# Reshaping a minibinder against a DUF6950 protein

The target was a DUF6950 domain-containing protein from a marine sediment metagenome. Its site spanned two helices and a loop, with a hydrophobic centre and a largely acidic rim.

Target sequence: MKSFVNPKRFEDWTIRLDAYLIWVQEESFSWGSNDCVLFACNVVHELTGTDLAKKFRGKYHTKAGAYSALKKFAGGGLEALAVKIAAQYEMEEVPVRMAQRGDIVLLEATEGPTLAIVCLDGVNVTAPGPTGLVRWPVDKGSRAWRVG

Starting sequence of the 80-residue binder: SEEEDLRLEKEEIAGLSKEEALKFLRKKAEEVKGEARKRIWKRVLRFYDRLLEAFPELSQKEIARIVLRNLKRAIEEARQ

Modelled complex:
Amino acid sequence: MKSFVNPKRFEDWTIRLDAYLIWVQEESFSWGSNDCVLFACNVVHELTGTDLAKKFRGKYHTKAGAYSALKKFAGGGLEALAVKIAAQYEMEEVPVRMAQRGDIVLLEATEGPTLAIVCLDGVNVTAPGPTGLVRWPVDKGSRAWRVG
Amino acid sequence: SEEEDLRLEKEEIAGLSKEEALKFLRKKAEEVKGEARKRIWKRVLRFYDRLLEAFPELSQKEIARIVLRNLKRAIEEARQ
């Protein structure tokens, strides 16, 4: 393939989203698996079969490793990575207020930036915290990208 | 082994009723050896129970597919 394939949702994506959120509901934040980048990538993989993280999954397992990977892969932080991934996969950026269930939303959490996913309620986003998934209103996000 | 667990559970869970599958998973969570494996199977049992509640209309075949996909992920992650 000359470029990455734009992710397209499975017909049953709503079931897949809710099932995956149930699966990881109590899973703690963990660098290299359930973290500020990979959680969203895992959800997109569930919804579409596309792994947005295929170039960097498995390449780090610590906080320091994650920051090194962000600099190496994106030349910057999490926002730079999100922009690069969106360009690679031809994902449309949308206004945050127009983000829909299953879309990616960038927000600044207390402990730093994170890529969150719009829940099926359509008004909250979720991402991993210390003891499980945490939620924020969608309007706390700064940027959003359409999945599928 | 973990690979044998995946192969057996795919065939067993999909062929059981929802009640039989729940009973099977409870027994599996108690019988497997090793803390990591017990933790995985206990998580699978909780997950299955929550899926039944969230999706009462889904067939056992569909629920089993969802369960097995996440079991595979959990086993692969534990190998790292």
């Amino acid at each position: 393939m000359k470029s990455f394939v734009n992710p397209k949702r499975f017909e049953d994506w709503t079931i897949r989203l809710d099932a995956y959120l149930i699966w990881v509901q109590e899973e703690s934040f963990s660098w290299g698996s359930n973290d500020c980048v990979l959680f969203a990538c895992n959800v997109v993989h569930e919804l579409t079969g596309t792994d947005l993280a295929k170039k960097f999954r498995g390449k780090y397992h610590t906080k320091a490793g994650a920051y090194s990977a962000l600099k190496k892969f994106a030349g910057g932080g999490l926002e730079a990575l999100a922009v690069k991934i969106a360009a690679q996969y031809e994902m449309e950026e949308v206004p945050v207020r127009m983000a829909q269930r299953g879309d990616i939303v960038l927000l600044e959490a207390t402990e730093g930036p994170t890529l969150a996913i719009v829940c099926l309620d359509g008004v909250n986003v979720t991402a991993p915290g210390p003891t499980g998934l945490v939620r924020w209103p969608v309007d706390k996000g700064s940027r959003a990208w359409r999945v599928g | 082994s973990e690979e044998e667990d995946l192969r057996l559970e795919k065939e067993e869970i999909a062929g059981l009723s929802k009640e039989e599958a729940l009973k099977f998973l409870r027994k599996k969570a108690e019988e497997v050896k090793g803390e990591a494996r017990k933790r995985i199977w206990k998580r699978v049992l909780r997950f299955y129970d929550r899926l039944l509640e969230a999706f009462p209309e889904l067939s056992q075949k569909e629920i089993a597919r969802i369960v097995l996909r996440n079991l595979k992920r959990a086993i692969e992650e534990a190998r790292q």

Every structure and binding outcome here was computed, and none was measured.

In the starting model, binder Phe47 lay against target Ala19, Ile22 and Trp23, while binder Arg43, Val44, Asn70 and Ala74 also gathered around that tryptophan. Binder Leu51, Phe55 and Leu58 covered the stretch from target Ile15 to Ala19, and binder arginines paired with target Glu26, Glu27 and Glu46. Each step mutated the binder and compared the variant with the working design, the best one up to that point.

## Around target Trp23

The first step combined Lys10Arg with Asn70Gln, and the variant was predicted to bind more strongly than the starting design. Binder position 10 had no lasting contact with the target in either form. Binder Asn70 had only rested against target Trp23, whereas Gln70 also reached Tyr20 and formed hydrogen bonds with Trp23 and Glu46. Glutamine's extra methylene plausibly brought its amide within range, although neither mutation was tested alone. Both were carried forward.

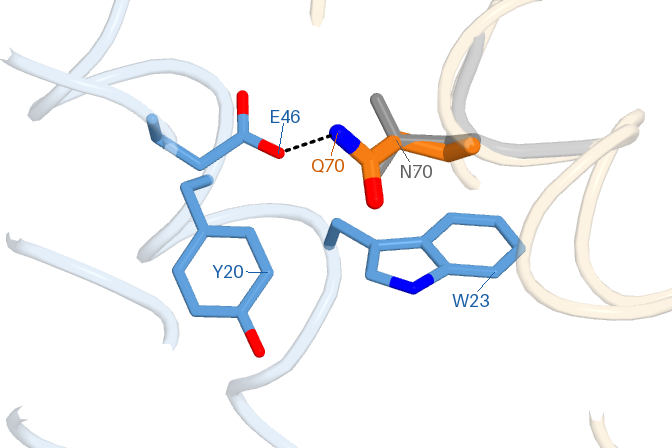
Asn70Gln, with the old side chain in gray, the new one in orange, and target Tyr20, Trp23 and Glu46 in blue. Dashes in these pictures mark polar contacts in a single prediction; the description keeps to bonds found in a majority of the models.

There was reason to expect that Arg69Lys with Ala74Trp would make binding much weaker. Binder Arg69 had formed a salt bridge with target Glu46, and binder Ala74 had sat against target Trp23. The variant could not be placed reliably on the target. A bulky indole may have crowded the interface, but the lysine's share was unknown. The pair was dropped.

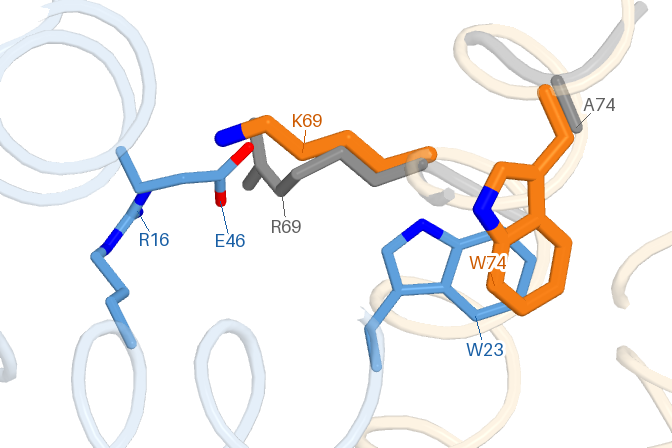
Arg69Lys and Ala74Trp, laid onto the earlier design's pose, with target Arg16, Trp23 and Glu46.

The predicted effect of Phe47Asp with Arg65Pro on affinity was severely detrimental. Binder Phe47 had covered the hydrophobic centre and binder Arg65 had paired with target Asp12, but no dependable arrangement emerged for the variant. Either mutation could have been responsible, since burying aspartate is costly and proline tends to disrupt a helix. Neither was kept.

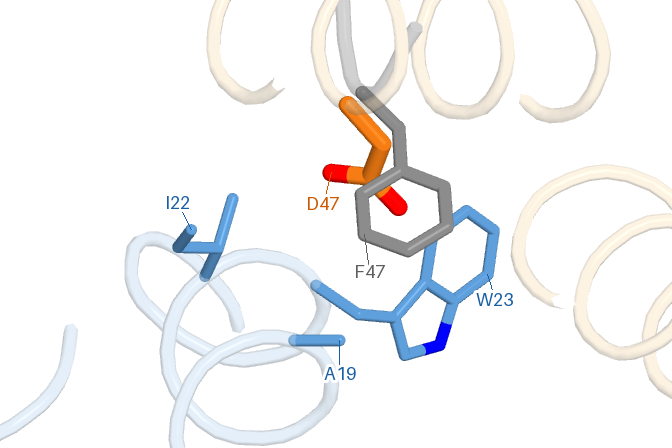
Phe47Asp, laid onto the earlier design's pose, with target Ala19, Ile22 and Trp23.

The complex carrying Phe47Met and Ala74Leu was modelled as far less tight than that of the working design, and was set aside. Both original residues had touched target Trp23, and their replacements left the binder's position uncertain. Both new side chains were hydrophobic, which suggested that shape mattered here too.

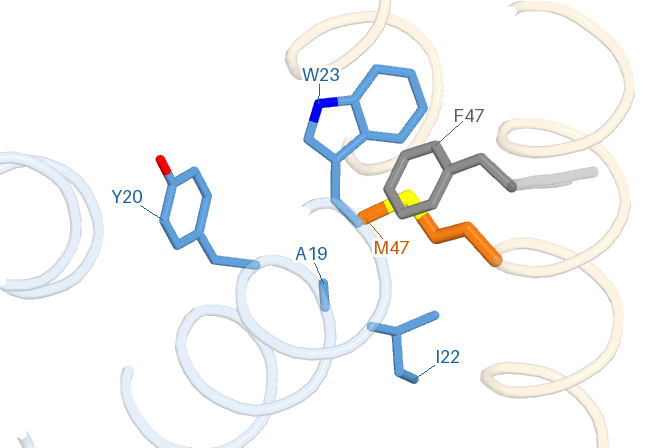
Phe47Met with target Ala19, Tyr20, Ile22 and Trp23.

## The binder's loop and third helix

When Leu58Ala was assessed, the variant was predicted to bind about as strongly as the working design. Shortening this loop residue removed its contact with target Ile15. Elsewhere, binder Arg43 gained a salt bridge to target Glu26 and binder Ile66 met target Ala19, so the lost contact was perhaps minor or offset. The working design kept its leucine.

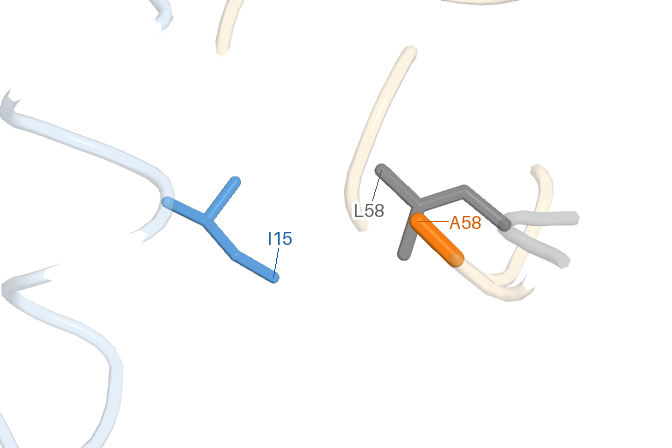
Leu58Ala beside target Ile15.

Lys38Glu was expected to make binding stronger. Neither residue at this position in the third helix made a persistent contact with the target. Binder Val44 ceased to touch target Trp23, and binder Arg65 was no longer near the like charge of target Arg16. The charge reversal might have favorably offset the binder's many basic residues, but the contacts did not establish a cause. Lys38Glu joined the working design.

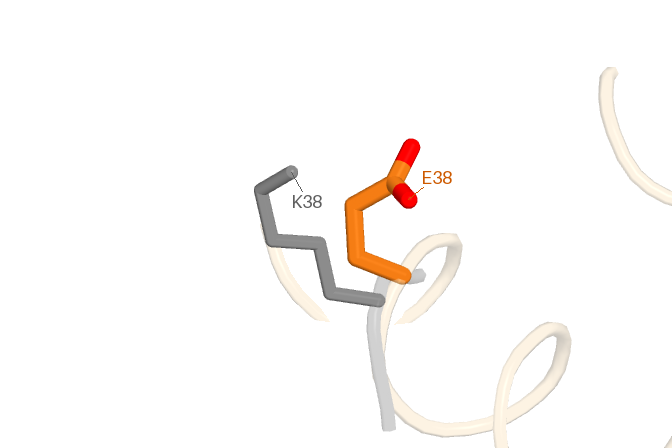
Lys38Glu, with no target residue near enough to be drawn.

Together, Arg46Met and Phe55Val had a strongly detrimental effect on computed affinity and were discarded. Binder Arg46 had formed a salt bridge with target Glu26, which methionine only grazed. Binder Phe55 had covered target Ile15, Asp18 and Ala19, whereas valine just brushed Asp18 and Ile22. Two parts of the interface thinned at once, so the loss could not be assigned to either.

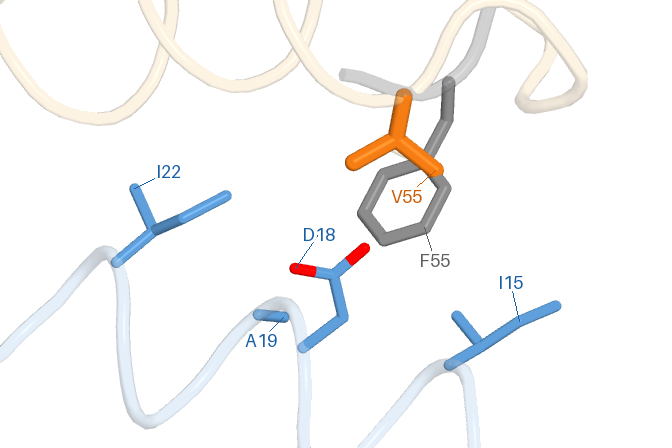
Phe55Val with target Ile15, Asp18, Ala19 and Ile22.

## The acidic rim and the flanks of target Trp23

The Arg46Glu complex was predicted to hold about as tightly as that of the working design. The salt bridge to target Glu26 disappeared, and the new glutamate found no regular partner. That bridge therefore seemed dispensable, perhaps because binder Arg50 also paired with Glu26. The mutation was not adopted.

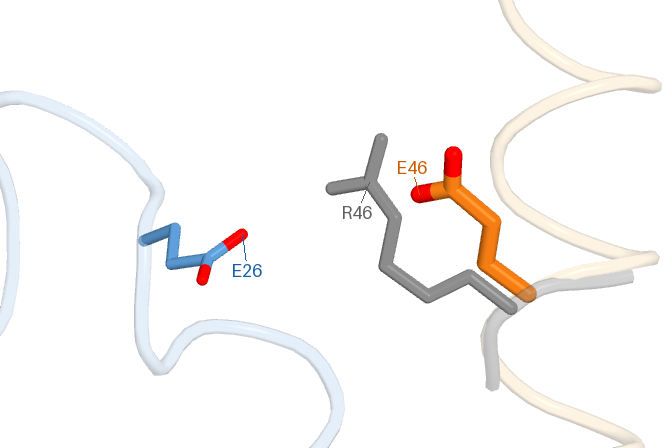
Arg46Glu near target Glu26.

Arg46Glu was then assessed alongside Ala74Asn, and this variant was predicted to bind less strongly than the working design. The binder's new glutamate now sat near the like charge of target Glu26, and Asn74 pressed against target Trp23, which alanine had only skimmed. Since Arg46Glu alone had been neutral, the comparison implicated Ala74Asn, at least in this pairing. A larger, polar group may have fitted poorly beside the indole. Neither mutation was retained.

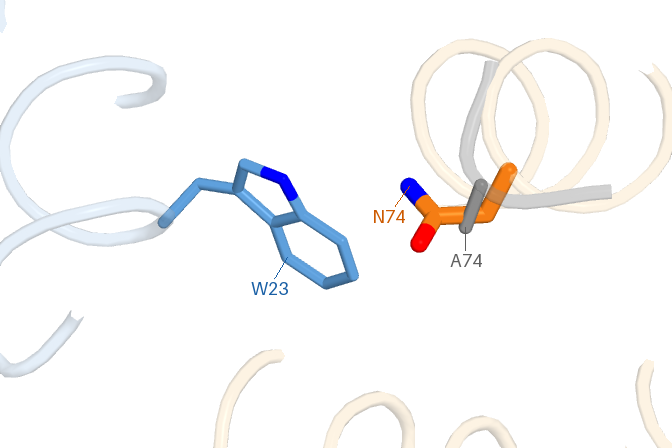
Ala74Asn beside target Trp23.

There were grounds to expect much weaker binding from Arg43Phe with Arg73His. Binder Arg43 had lain along target Trp23, hydrogen-bonded to its backbone and paired with Glu27, and phenylalanine preserved only the packing. Binder Arg73 had engaged target His45 and Glu46, while histidine held on to neither. Losing polar contacts on both helices probably contributed, and the pair was rejected.

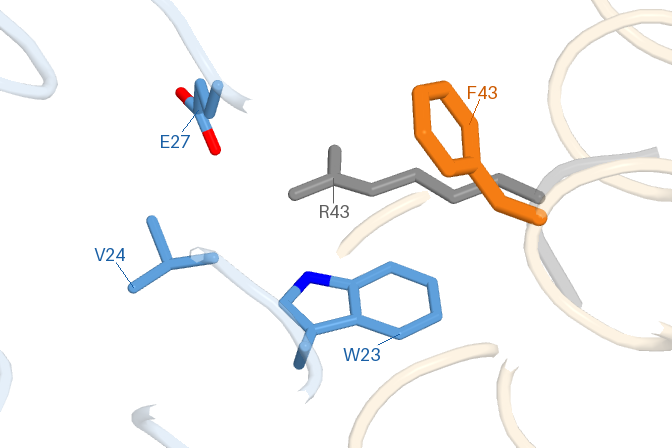
Arg43Phe with target Trp23, Val24 and Glu27.

## Along the target helix from Asp18 to Trp23

The modelled effect of Phe47Glu with Phe55His on affinity was highly detrimental. Binder Glu47 still touched target Ile22 and Trp23, even hydrogen-bonding to the latter's backbone, but lost Ala19. Binder His55 exchanged broad packing for a hydrogen bond to target Asp18. New contacts from binder Val44 to target Trp23 and binder Arg69 to target Arg16 apparently could not make up for placing polar groups over a hydrophobic surface. The working design stayed unchanged.

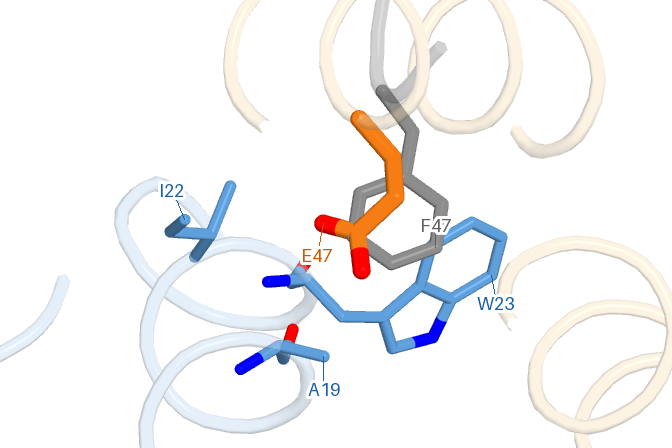
Phe47Glu with target Ala19, Ile22 and Trp23.

With Phe55Asn and Gln70Met, the complex was computed to be about as tight as that of the working design. Binder Asn55 likewise traded packing for a hydrogen bond to target Asp18. Binder Met70 stayed against target Tyr20 and Trp23 and touched Glu46 without the former hydrogen bond, while the same binder Val44 and Arg69 contacts appeared again. Both positions may have been tolerant, or a gain may have masked a loss. The pair was not carried forward.

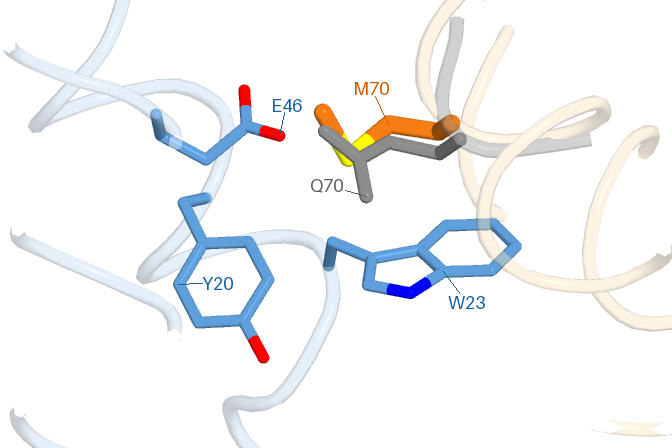
Gln70Met with target Tyr20, Trp23 and Glu46.

A variant combining Arg43Phe with Ala74Ile was predicted to bind less strongly than the working design and was passed over. The binder settled in a different position, with Phe43 on target Ala19, Ile22 and Trp23 and the arginine's polar contacts gone. Binder Ile74 met target Trp23 more fully than alanine had. These added hydrophobic contacts belonged to a rearranged interface, so they could not be read as simple gains.

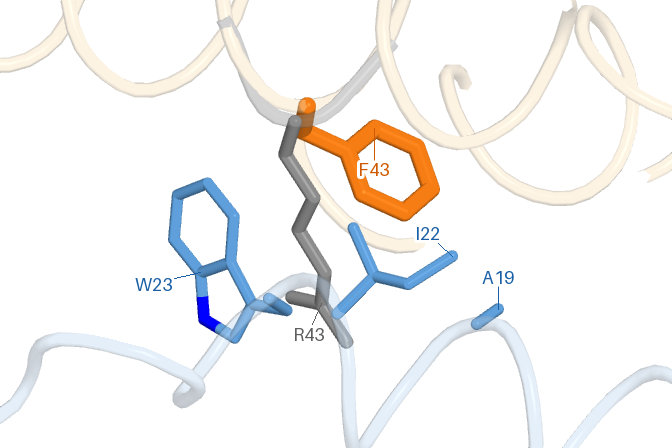
Arg43Phe, with the old binder laid onto the new pose, beside target Ala19, Ile22 and Trp23.

Arg50Tyr with Leu51Lys was expected to weaken binding greatly. Binder Arg50 had rested on target Ile22 and paired with Glu26, while binder Leu51 had covered target Ala19. The variant had no trustworthy placement. A charge facing alanine's methyl group was one plausible cause and the removal of the arginine another. Both mutations were dropped.

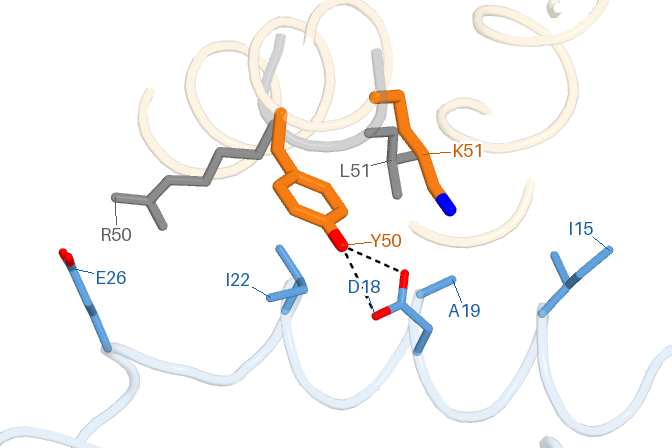
Arg50Tyr and Leu51Lys with target Ile15, Asp18, Ala19, Ile22 and Glu26.

## The salt bridges to the target's glutamates

For Arg73Gln, essentially no effect on affinity was expected. Glutamine gave up the hydrogen bond to target His45 and the packing and salt bridge with target Glu46, and formed nothing lasting in their place. Exposed charge pairs often contribute little because water competes for both partners, which may have applied here. The arginine stayed.

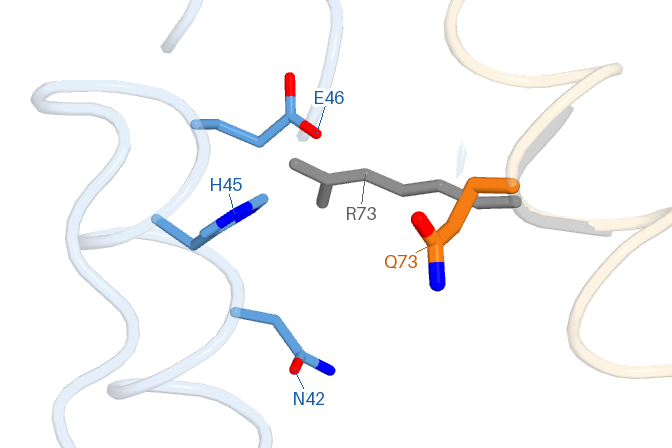
Arg73Gln with target Asn42, His45 and Glu46.

The complex bearing Arg43Lys and Arg50Lys was predicted to be about as tight as that of the working design, which was left in place. Binder Lys43 reproduced arginine's contacts with target Trp23 and Glu27, and binder Lys50 kept target Ile22 but lost Glu26. Binder Val44 regained target Trp23, while binder Arg73 approached the like charge of target Arg57. A long, positively charged side chain appeared sufficient at both mutated positions.

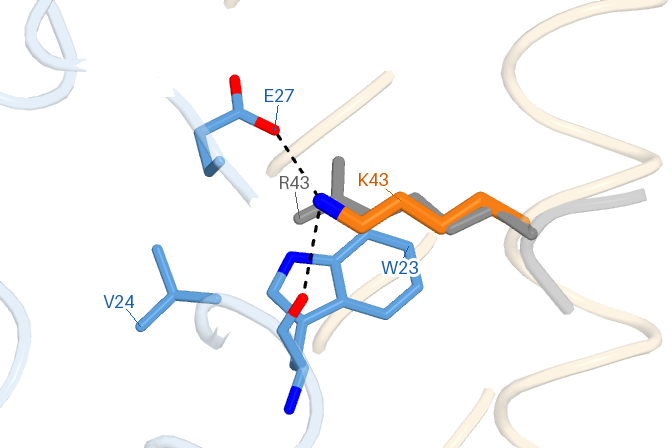
Arg43Lys with target Trp23, Val24 and Glu27.

## Around target Ala19

On assessment, the Leu51Tyr and Ala54Ser variant was predicted to bind far less strongly than the working design. Binder Tyr51 reached target Ile22 as well as Ala19, Ser54 lost alanine's faint touch on Ile22, and binder Phe55 came away from target Ile15. Binder Arg43 and Val44 gained packing, though binder Arg73 again neared target Arg57. The larger tyrosine may have disturbed its neighbours, but the contacts did not clearly explain so large a loss. Neither mutation was kept.

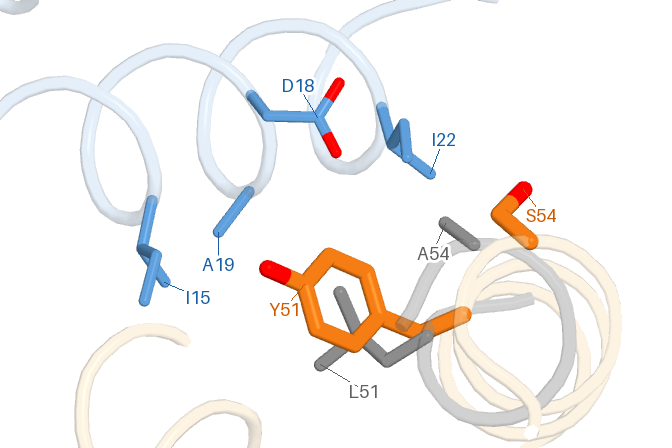
Leu51Tyr and Ala54Ser with target Ile15, Asp18, Ala19 and Ile22.

There was reason to expect that Phe55Ile with Gln70Phe would leave binding roughly unchanged. Binder Ile55 retained only target Asp18. Binder Phe70 lost the hydrogen bond to target Glu46 but spread over Ala19 as well as Tyr20 and Trp23. Packing gained at one position may have balanced packing lost at the other. The pair was not adopted.

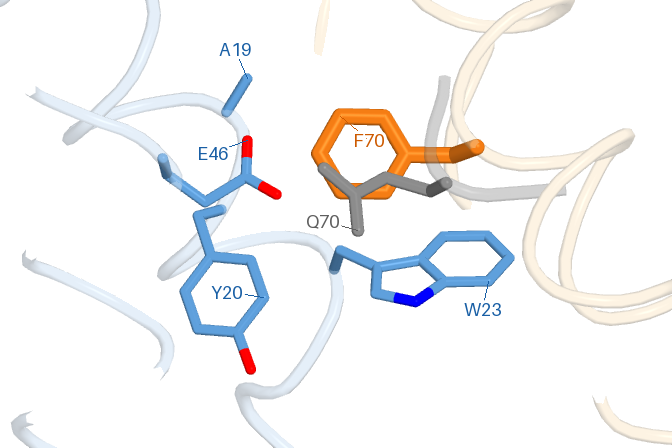
Gln70Phe with target Ala19, Tyr20, Trp23 and Glu46.

The predicted effect of Phe47Leu on affinity was severely detrimental. Leucine still touched target Ala19, Ile22 and Trp23, but binder Arg50 lost its bridge to target Glu26 and binder Gln70 left target Tyr20. New contacts from binder Val44 to target Trp23 and binder Arg46 to the backbone of target Ile22 did not compensate. This single mutation suggested that the broad, flat ring seated the surrounding interface in a way leucine could not. Phe47 was retained.

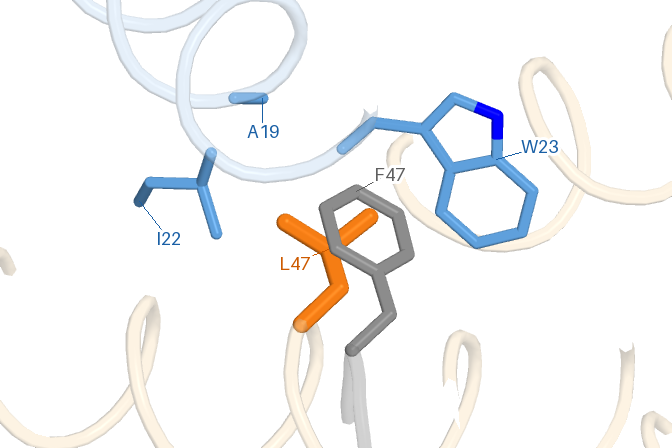
Phe47Leu with target Ala19, Ile22 and Trp23.

## The whole interface

The best design carried Lys10Arg, Lys38Glu and Asn70Gln. It was predicted to bind far more strongly than the starting design, and its interface was modelled with confidence.

Final sequence: SEEEDLRLEREEIAGLSKEEALKFLRKKAEEVKGEARERIWKRVLRFYDRLLEAFPELSQKEIARIVLRQLKRAIEEARQ

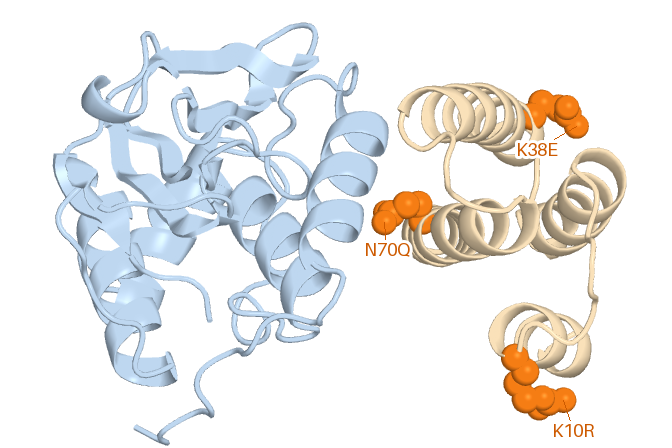
The final complex, with the target in pale blue, the binder in pale orange and the side chains that differ from the start as orange spheres.

The predictions favored a binder that closely covered target Ala19, Ile22 and Trp23. Phenylalanine at binder position 47 was the clearest preference, as every variant lacking it fared much worse. Leucine at 51 and a small alanine at 74 also appeared preferred, on evidence from paired mutations. Binder position 70 suited a side chain long enough to reach target Tyr20 as well as Trp23: glutamine added a hydrogen bond, while methionine and phenylalanine were tolerated alongside changes at 55.

Around that centre, the predictions favored arginine or lysine at binder position 43, facing target Glu27, and glutamate over lysine at binder position 38, outside the contact surface. The contacts of binder Arg46, Leu58 and Arg73 could each be given up singly. The changes to avoid in the binder were charged or aliphatic replacements for Phe47 and, less certainly, lysine or tyrosine at 51, larger residues at 74, phenylalanine at 43, and the combined replacement of Arg46 and Phe55 with methionine and valine.